Student: The target is streptothricin acetyltransferase from Escherichia coli: MKISVIPEQVAETLDAENHFIVREVFDVHLSDQGFELSTRSVSPYRKDYISDDDSDEDSACYGAFIDQELVGKIELNSTWNDLASIEHIVVSHTHRGKGVAHSLIEFAKKWALSRQLLGIRLETQTNNVPACNLYAKCGFTLGGIDLFTYKTRPQVSNETAMYWYWFSGAQDDA

The starting design is a 78-residue minibinder: RRRPLTLFELLRSNDDDAEEYRREGGKPYSLAERRIIVRLMLQMQEKYGPGYDLDNPEADPEFNRMVAKALAELAAAQ

Modelled complex:
Amino acid sequence: MKISVIPEQVAETLDAENHFIVREVFDVHLSDQGFELSTRSVSPYRKDYISDDDSDEDSACYGAFIDQELVGKIELNSTWNDLASIEHIVVSHTHRGKGVAHSLIEFAKKWALSRQLLGIRLETQTNNVPACNLYAKCGFTLGGIDLFTYKTRPQVSNETAMYWYWFSGAQDDA
Amino acid sequence: RRRPLTLFELLRSNDDDAEEYRREGGKPYSLAERRIIVRLMLQMQEKYGPGYDLDNPEADPEFNRMVAKALAELAAAQ
């Protein structure tokens, strides 16, 4: 698998595949030990991450290629606080569950370090349990939630924003 | 009657766009066809540099011939 920069127009061709079936959601609990997650089964429904905006012209898009075919992408930016931001990550449904997203996240870590950034931040939602599990497996920690980020958007008003962080060298800390 | 979708619109189409396109007598690209077209777009950018117009590649007769050839070869192999 090769990962290399791709034009925005090429990256946008994967957006039609940015969907999955939600079968469970997180319930987030706050305790004196921090965030605790439990899962709750739901009647299955389709979640679509259809892009509603043009991408930020300052972002960089990278494609994952298997046998010279584009099978996934990651869109990266930097933030004011010296963190990389994962803006989008998409894997073609024919290559899901095969480590493509994991490889894209590991690439994002190298990208951040090469730009002298101190880590990575991303936003996801309580209904994207598969992505959250992947981020945890990749060494990300749930650093925050926002109950109201989506309140004014009726299609997603029942979702809670979740903010996942990876810091270079964080796994050395107990 | 609606105008035919551009290549870029077809590459980004979802189920709703695909239904509208079928109503006009068109056929949406399969995943295999999209991957071929995307690979050819990347080849053109590699050949002509980052200034190659990826927003309107169907205006390029060379690109159109490459797409037609590659899709015919895909269809013959199925």

How does it sit on the target?

Tutor: It has no reliable placement. All structures and binding outcomes here are computed predictions, not measurements. Each design is compared with the best so far, the parent sequence.

Student: What does Asn14Ser do in a binder loop?

Tutor: It gives a predicted loss, so the parent sequence stays. Neither version docks convincingly, leaving no contacts to explain why.

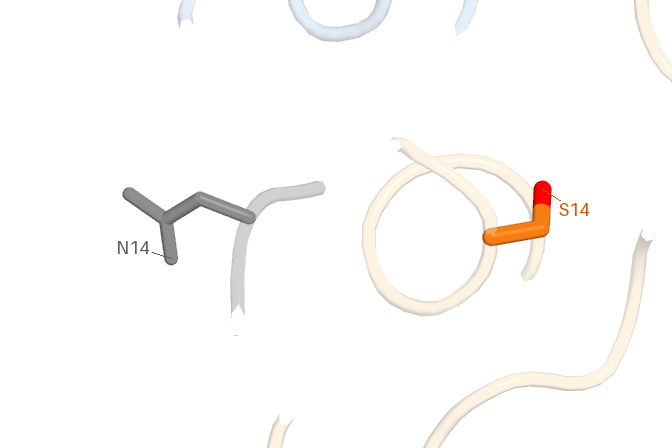
Asn14Ser, with the old binder overlaid on the new pose and no target residue close enough to draw; close-ups show old side chains gray, new ones orange and target residues blue. The close-ups each come from a single predicted structure, whose polar contacts are dashed; only those that persist from model to model count as bonds in the text.

Student: And Arg39Gly, in the binder's third helix?

Tutor: It ranks worse and is dropped. Glycine may destabilize the helix, but both placements are uncertain.

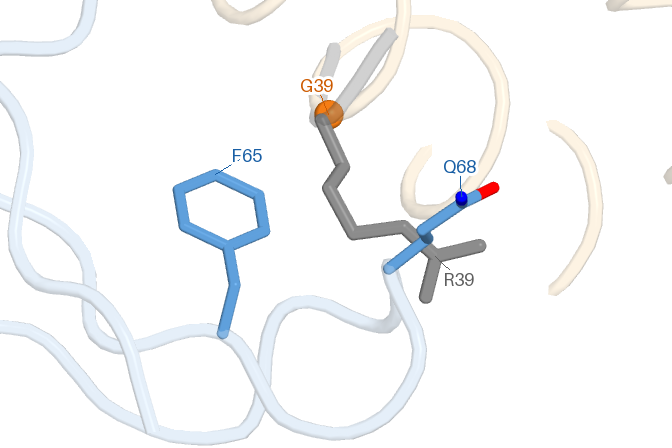
Arg39Gly, with the old binder overlaid on the new pose, near target Phe65 and Gln68.

Student: What about Leu54Asn, in a loop?

Tutor: The predicted effect is negative, so leucine stays. Losing a hydrophobic side chain may matter, though neither pose is trustworthy enough to show how.

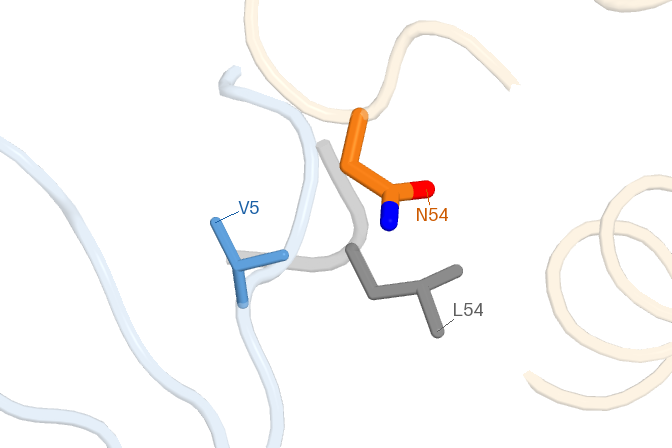
Leu54Asn, with the old binder overlaid on the new pose, near target Val5.

Student: How does Arg35Trp fare in the third helix?

Tutor: It scores below the parent sequence and is set aside. Exchanging a positive charge for a bulky ring leaves the placement unresolved and the cause unclear.

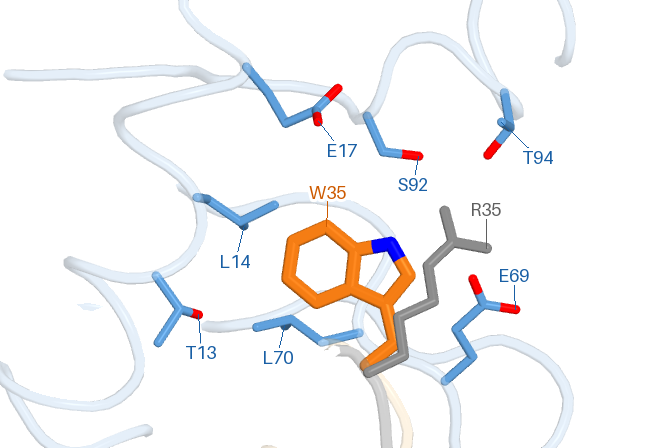
Arg35Trp amid target Thr13, Leu14, Glu17, Glu69, Leu70, Ser92 and Thr94.

Student: And Gln45Trp, farther along that helix?

Tutor: That is a predicted gain, and it is carried forward. The binder now has a credible pose, with its Trp45 against Pro7 in a target loop. Aromatic faces pair well with proline rings, so this may supply an anchor that polar glutamine could not.

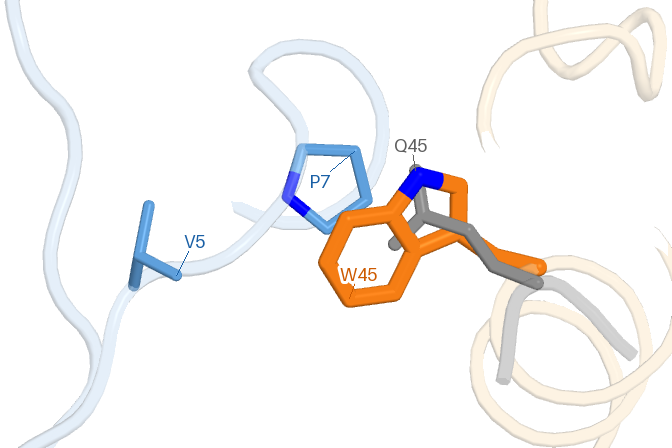
Gln45Trp beside target Val5 and Pro7.

Student: What happens with Phe8Leu, in the first helix?

Tutor: It ranks better and joins the parent sequence. Phenylalanine rests against target Glu12, whereas leucine meets target Gln9, about a helical turn away. The smaller, still nonpolar side chain may fit that helix more comfortably.

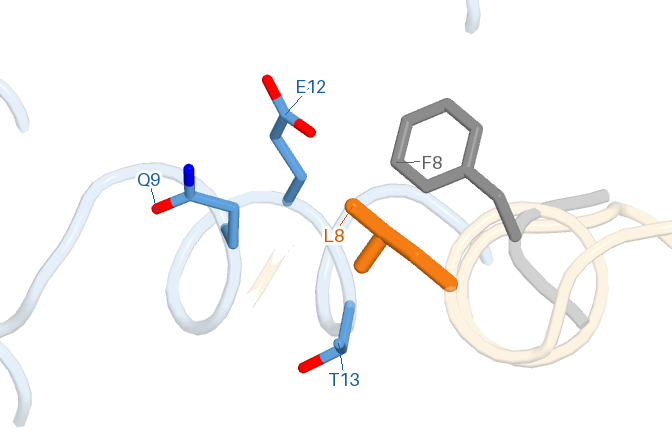
Phe8Leu with target Gln9, Glu12 and Thr13.

Student: What about Arg12Met, in the same binder helix?

Tutor: It is predicted to be harmful and is not kept. Arginine both lies against target Glu12 and forms a salt bridge with it. Neutral methionine retains only the packing, which suggests that the charge pairing matters.

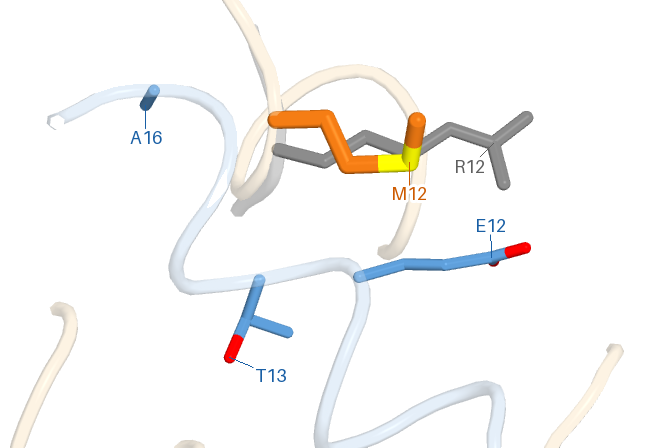
Arg12Met with target Glu12, Thr13 and Ala16.

Student: How does Trp45Arg compare?

Tutor: It brings a large predicted loss, so tryptophan remains. Both residues contact target Pro7, but a flexible, charged arginine is probably a poor replacement for a broad, rigid ring. Touching the same partner does not make two side chains equivalent.

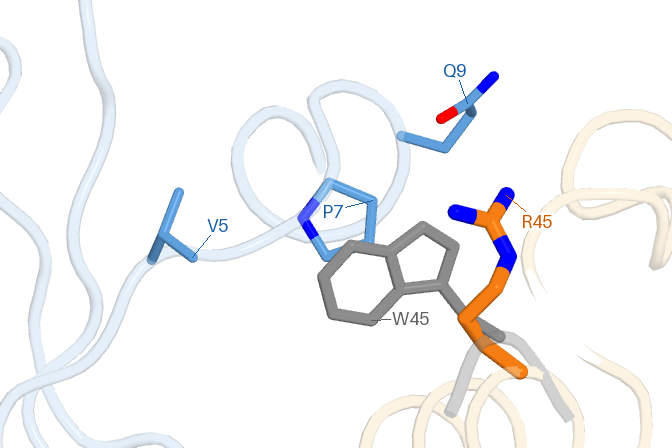
Trp45Arg near target Val5, Pro7 and Gln9.

Student: And Trp45Thr?

Tutor: It ranks worse and is discarded. Short threonine only grazes target Pro7, where tryptophan packs against it. Binder Arg12 gains a salt bridge with target Asp53, but apparently that does not compensate.

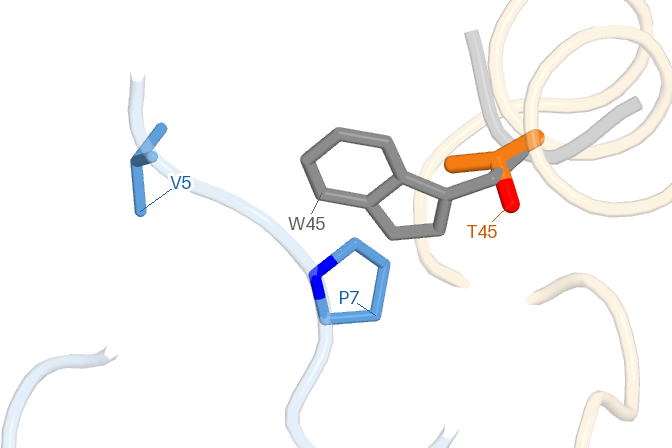
Trp45Thr near target Val5 and Pro7.

Student: What does Ser13Leu do, in the loop after the first helix?

Tutor: The predicted effect is positive, and this design becomes the parent sequence. Serine and leucine both merely brush target Ala16, so the contacts do not explain the gain. Leucine might influence the loop's shape, but that is conjecture.

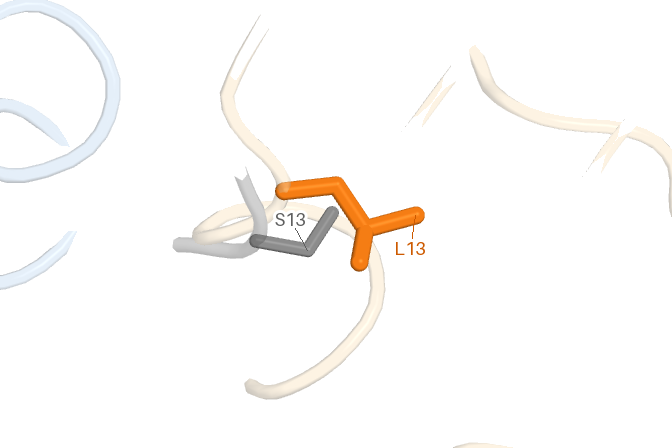
Ser13Leu, with no target residue close enough to draw.

Student: And the loop substitution Asp55Asn?

Tutor: It is predicted to be harmless, ranking about level, and the parent sequence keeps aspartate. Both residues hydrogen-bond to target Gln9 and nestle against it. That partner is neutral, so the negative charge seems dispensable.

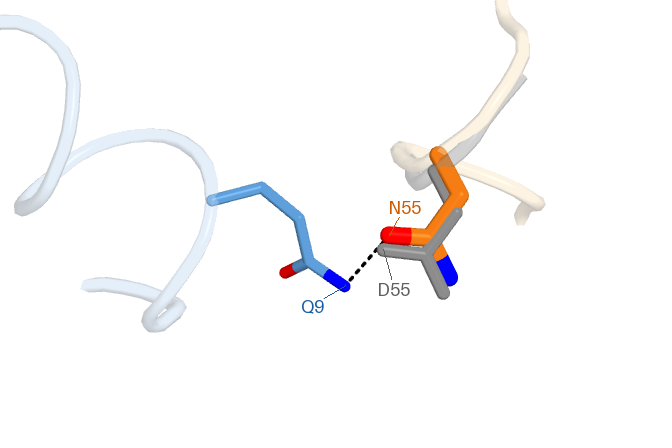
Asp55Asn beside target Gln9.

Student: How about Arg12Leu?

Tutor: It scores below the parent sequence, so arginine stays. Like methionine, leucine maintains contact with target Glu12 but cannot form the salt bridge. Nonpolar packing alone seems less suited to this acidic spot.

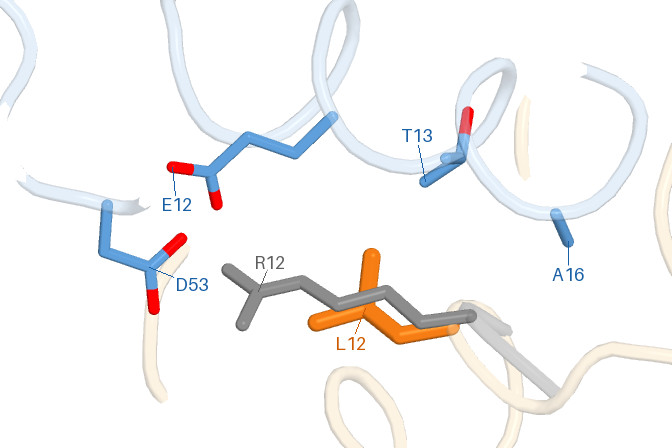
Arg12Leu with target Glu12, Thr13, Ala16 and Asp53.

Student: What comes of Leu13Val?

Tutor: A predicted loss, and leucine is retained. Either residue only skims target Ala16, but the neighbors change: binder Asp15 loses its salt bridge with target Arg46, while binder Asp16 gains packing against that arginine. Valine branches close to the backbone and may shift the start of the binder's second helix.

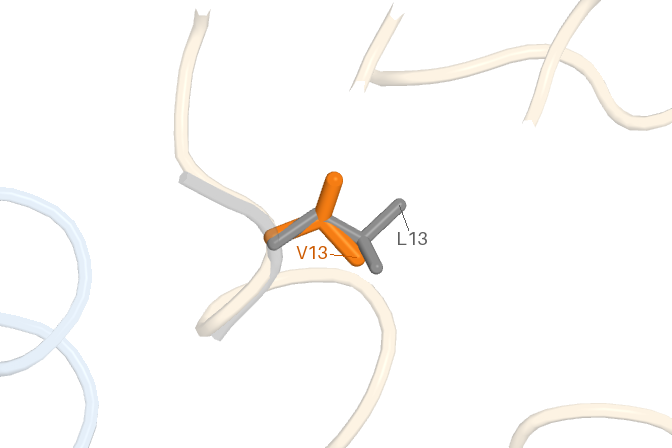
Leu13Val, with no target residue near enough to show.

Student: What does Leu54Arg do?

Tutor: It ranks far worse and is rejected. Arginine still reaches target Pro7 and Gln9, as leucine does, but binder Met41 no longer packs against target Val10, nor binder Asp55 against target Gln9. Accommodating a long, charged side chain may loosen the surrounding interface.

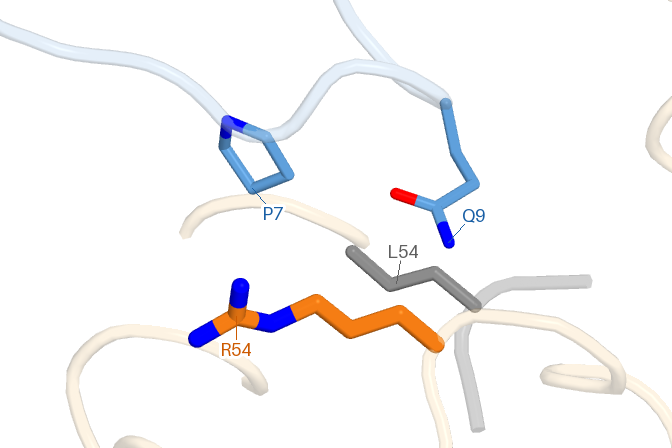
Leu54Arg beside target Pro7 and Gln9.

Student: And a smaller residue there, Leu54Ala?

Tutor: The predicted effect is strongly negative, so leucine stays. Alanine keeps the contact with target Gln9 but loses target Pro7. Together with the asparagine and arginine designs, this suggests that the position needs both nonpolar character and sufficient reach.

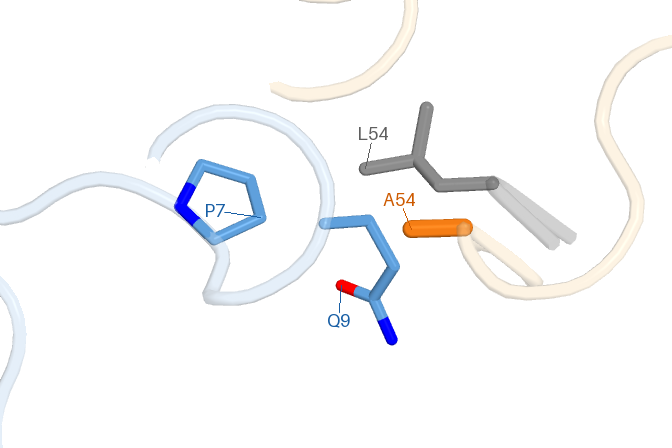
Leu54Ala beside target Pro7 and Gln9.

Student: How does Leu42Ile fare in the third helix?

Tutor: It scores about the same, leaving the parent sequence unchanged. Both isomers sit against Val10 on a target helix and Phe65 on a target strand. This hydrophobic patch appears to tolerate either branching pattern.

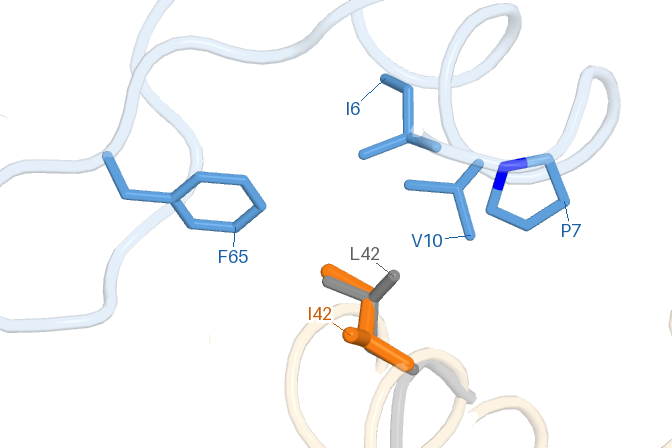
Leu42Ile with target Ile6, Pro7, Val10 and Phe65.

Student: And Arg12Val?

Tutor: It is predicted to be harmful and is not adopted. Valine touches target Glu12 without arginine's salt bridge, and binder Asn14 also loses its packing against target Ala16. The missing charge is shared with the methionine and leucine designs, making it the likeliest common cause.

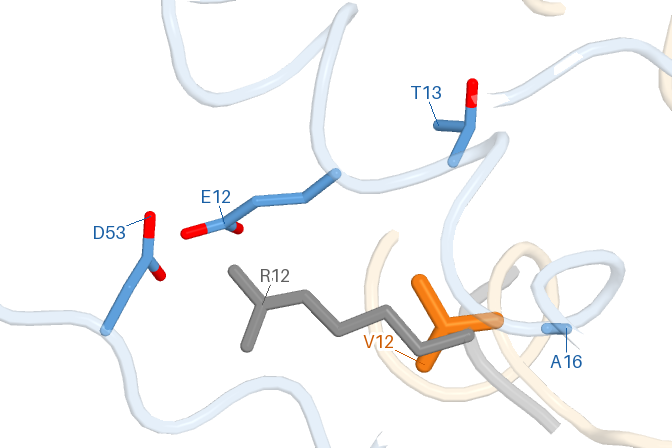
Arg12Val with target Glu12, Thr13, Ala16 and Asp53.

Student: Which design is best overall?

Tutor: The one carrying Phe8Leu/Ser13Leu/Gln45Trp. It ranks far better than the start and has a confidently predicted interface. Its sequence is: RRRPLTLLELLRLNDDDAEEYRREGGKPYSLAERRIIVRLMLQMWEKYGPGYDLDNPEADPEFNRMVAKALAELAAAQ

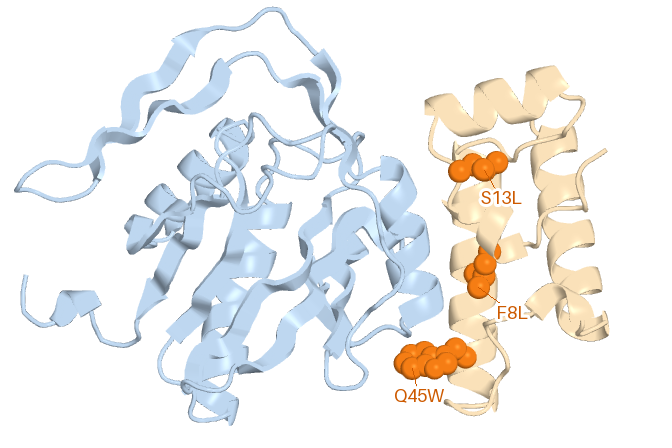
The whole final complex, with the target pale blue, the binder pale orange and the Phe8Leu/Ser13Leu/Gln45Trp side chains as orange spheres.

Student: So what does this target want from a binder?

Tutor: The predictions favor hydrophobic coverage of target Pro7 and the helix that follows it. That means a broad aromatic ring at binder position 45 against the proline, and leucine at binder position 54 spanning target Pro7 and Gln9. Binder Leu8 also meets target Gln9 and is preferred to phenylalanine. Binder Met41 and Leu42 cover target Val10, with Leu42 extending to target Phe65, where isoleucine serves about equally well. Binder Leu11 and Val38 lie against target Thr13, although no substitution tests them.

Polar contacts complete the modeled interface. Binder Arg12 supplies a positive charge for target Glu12, while binder Asp15 and Asp16 supply negative charges for target Arg46. Binder Arg35 hydrogen-bonds to target Ser92 and Thr94, and either aspartate or asparagine at binder position 55 does so to target Gln9. In the binder's loop after the first helix, leucine is favored over serine or valine at position 13, and asparagine over serine at position 14.

The predictions argue most strongly against arginine at binder positions 45 or 54 and alanine at 54. They also disfavor threonine at 45, asparagine at 54, tryptophan at 35, glycine at 39, and nonpolar replacements for binder Arg12.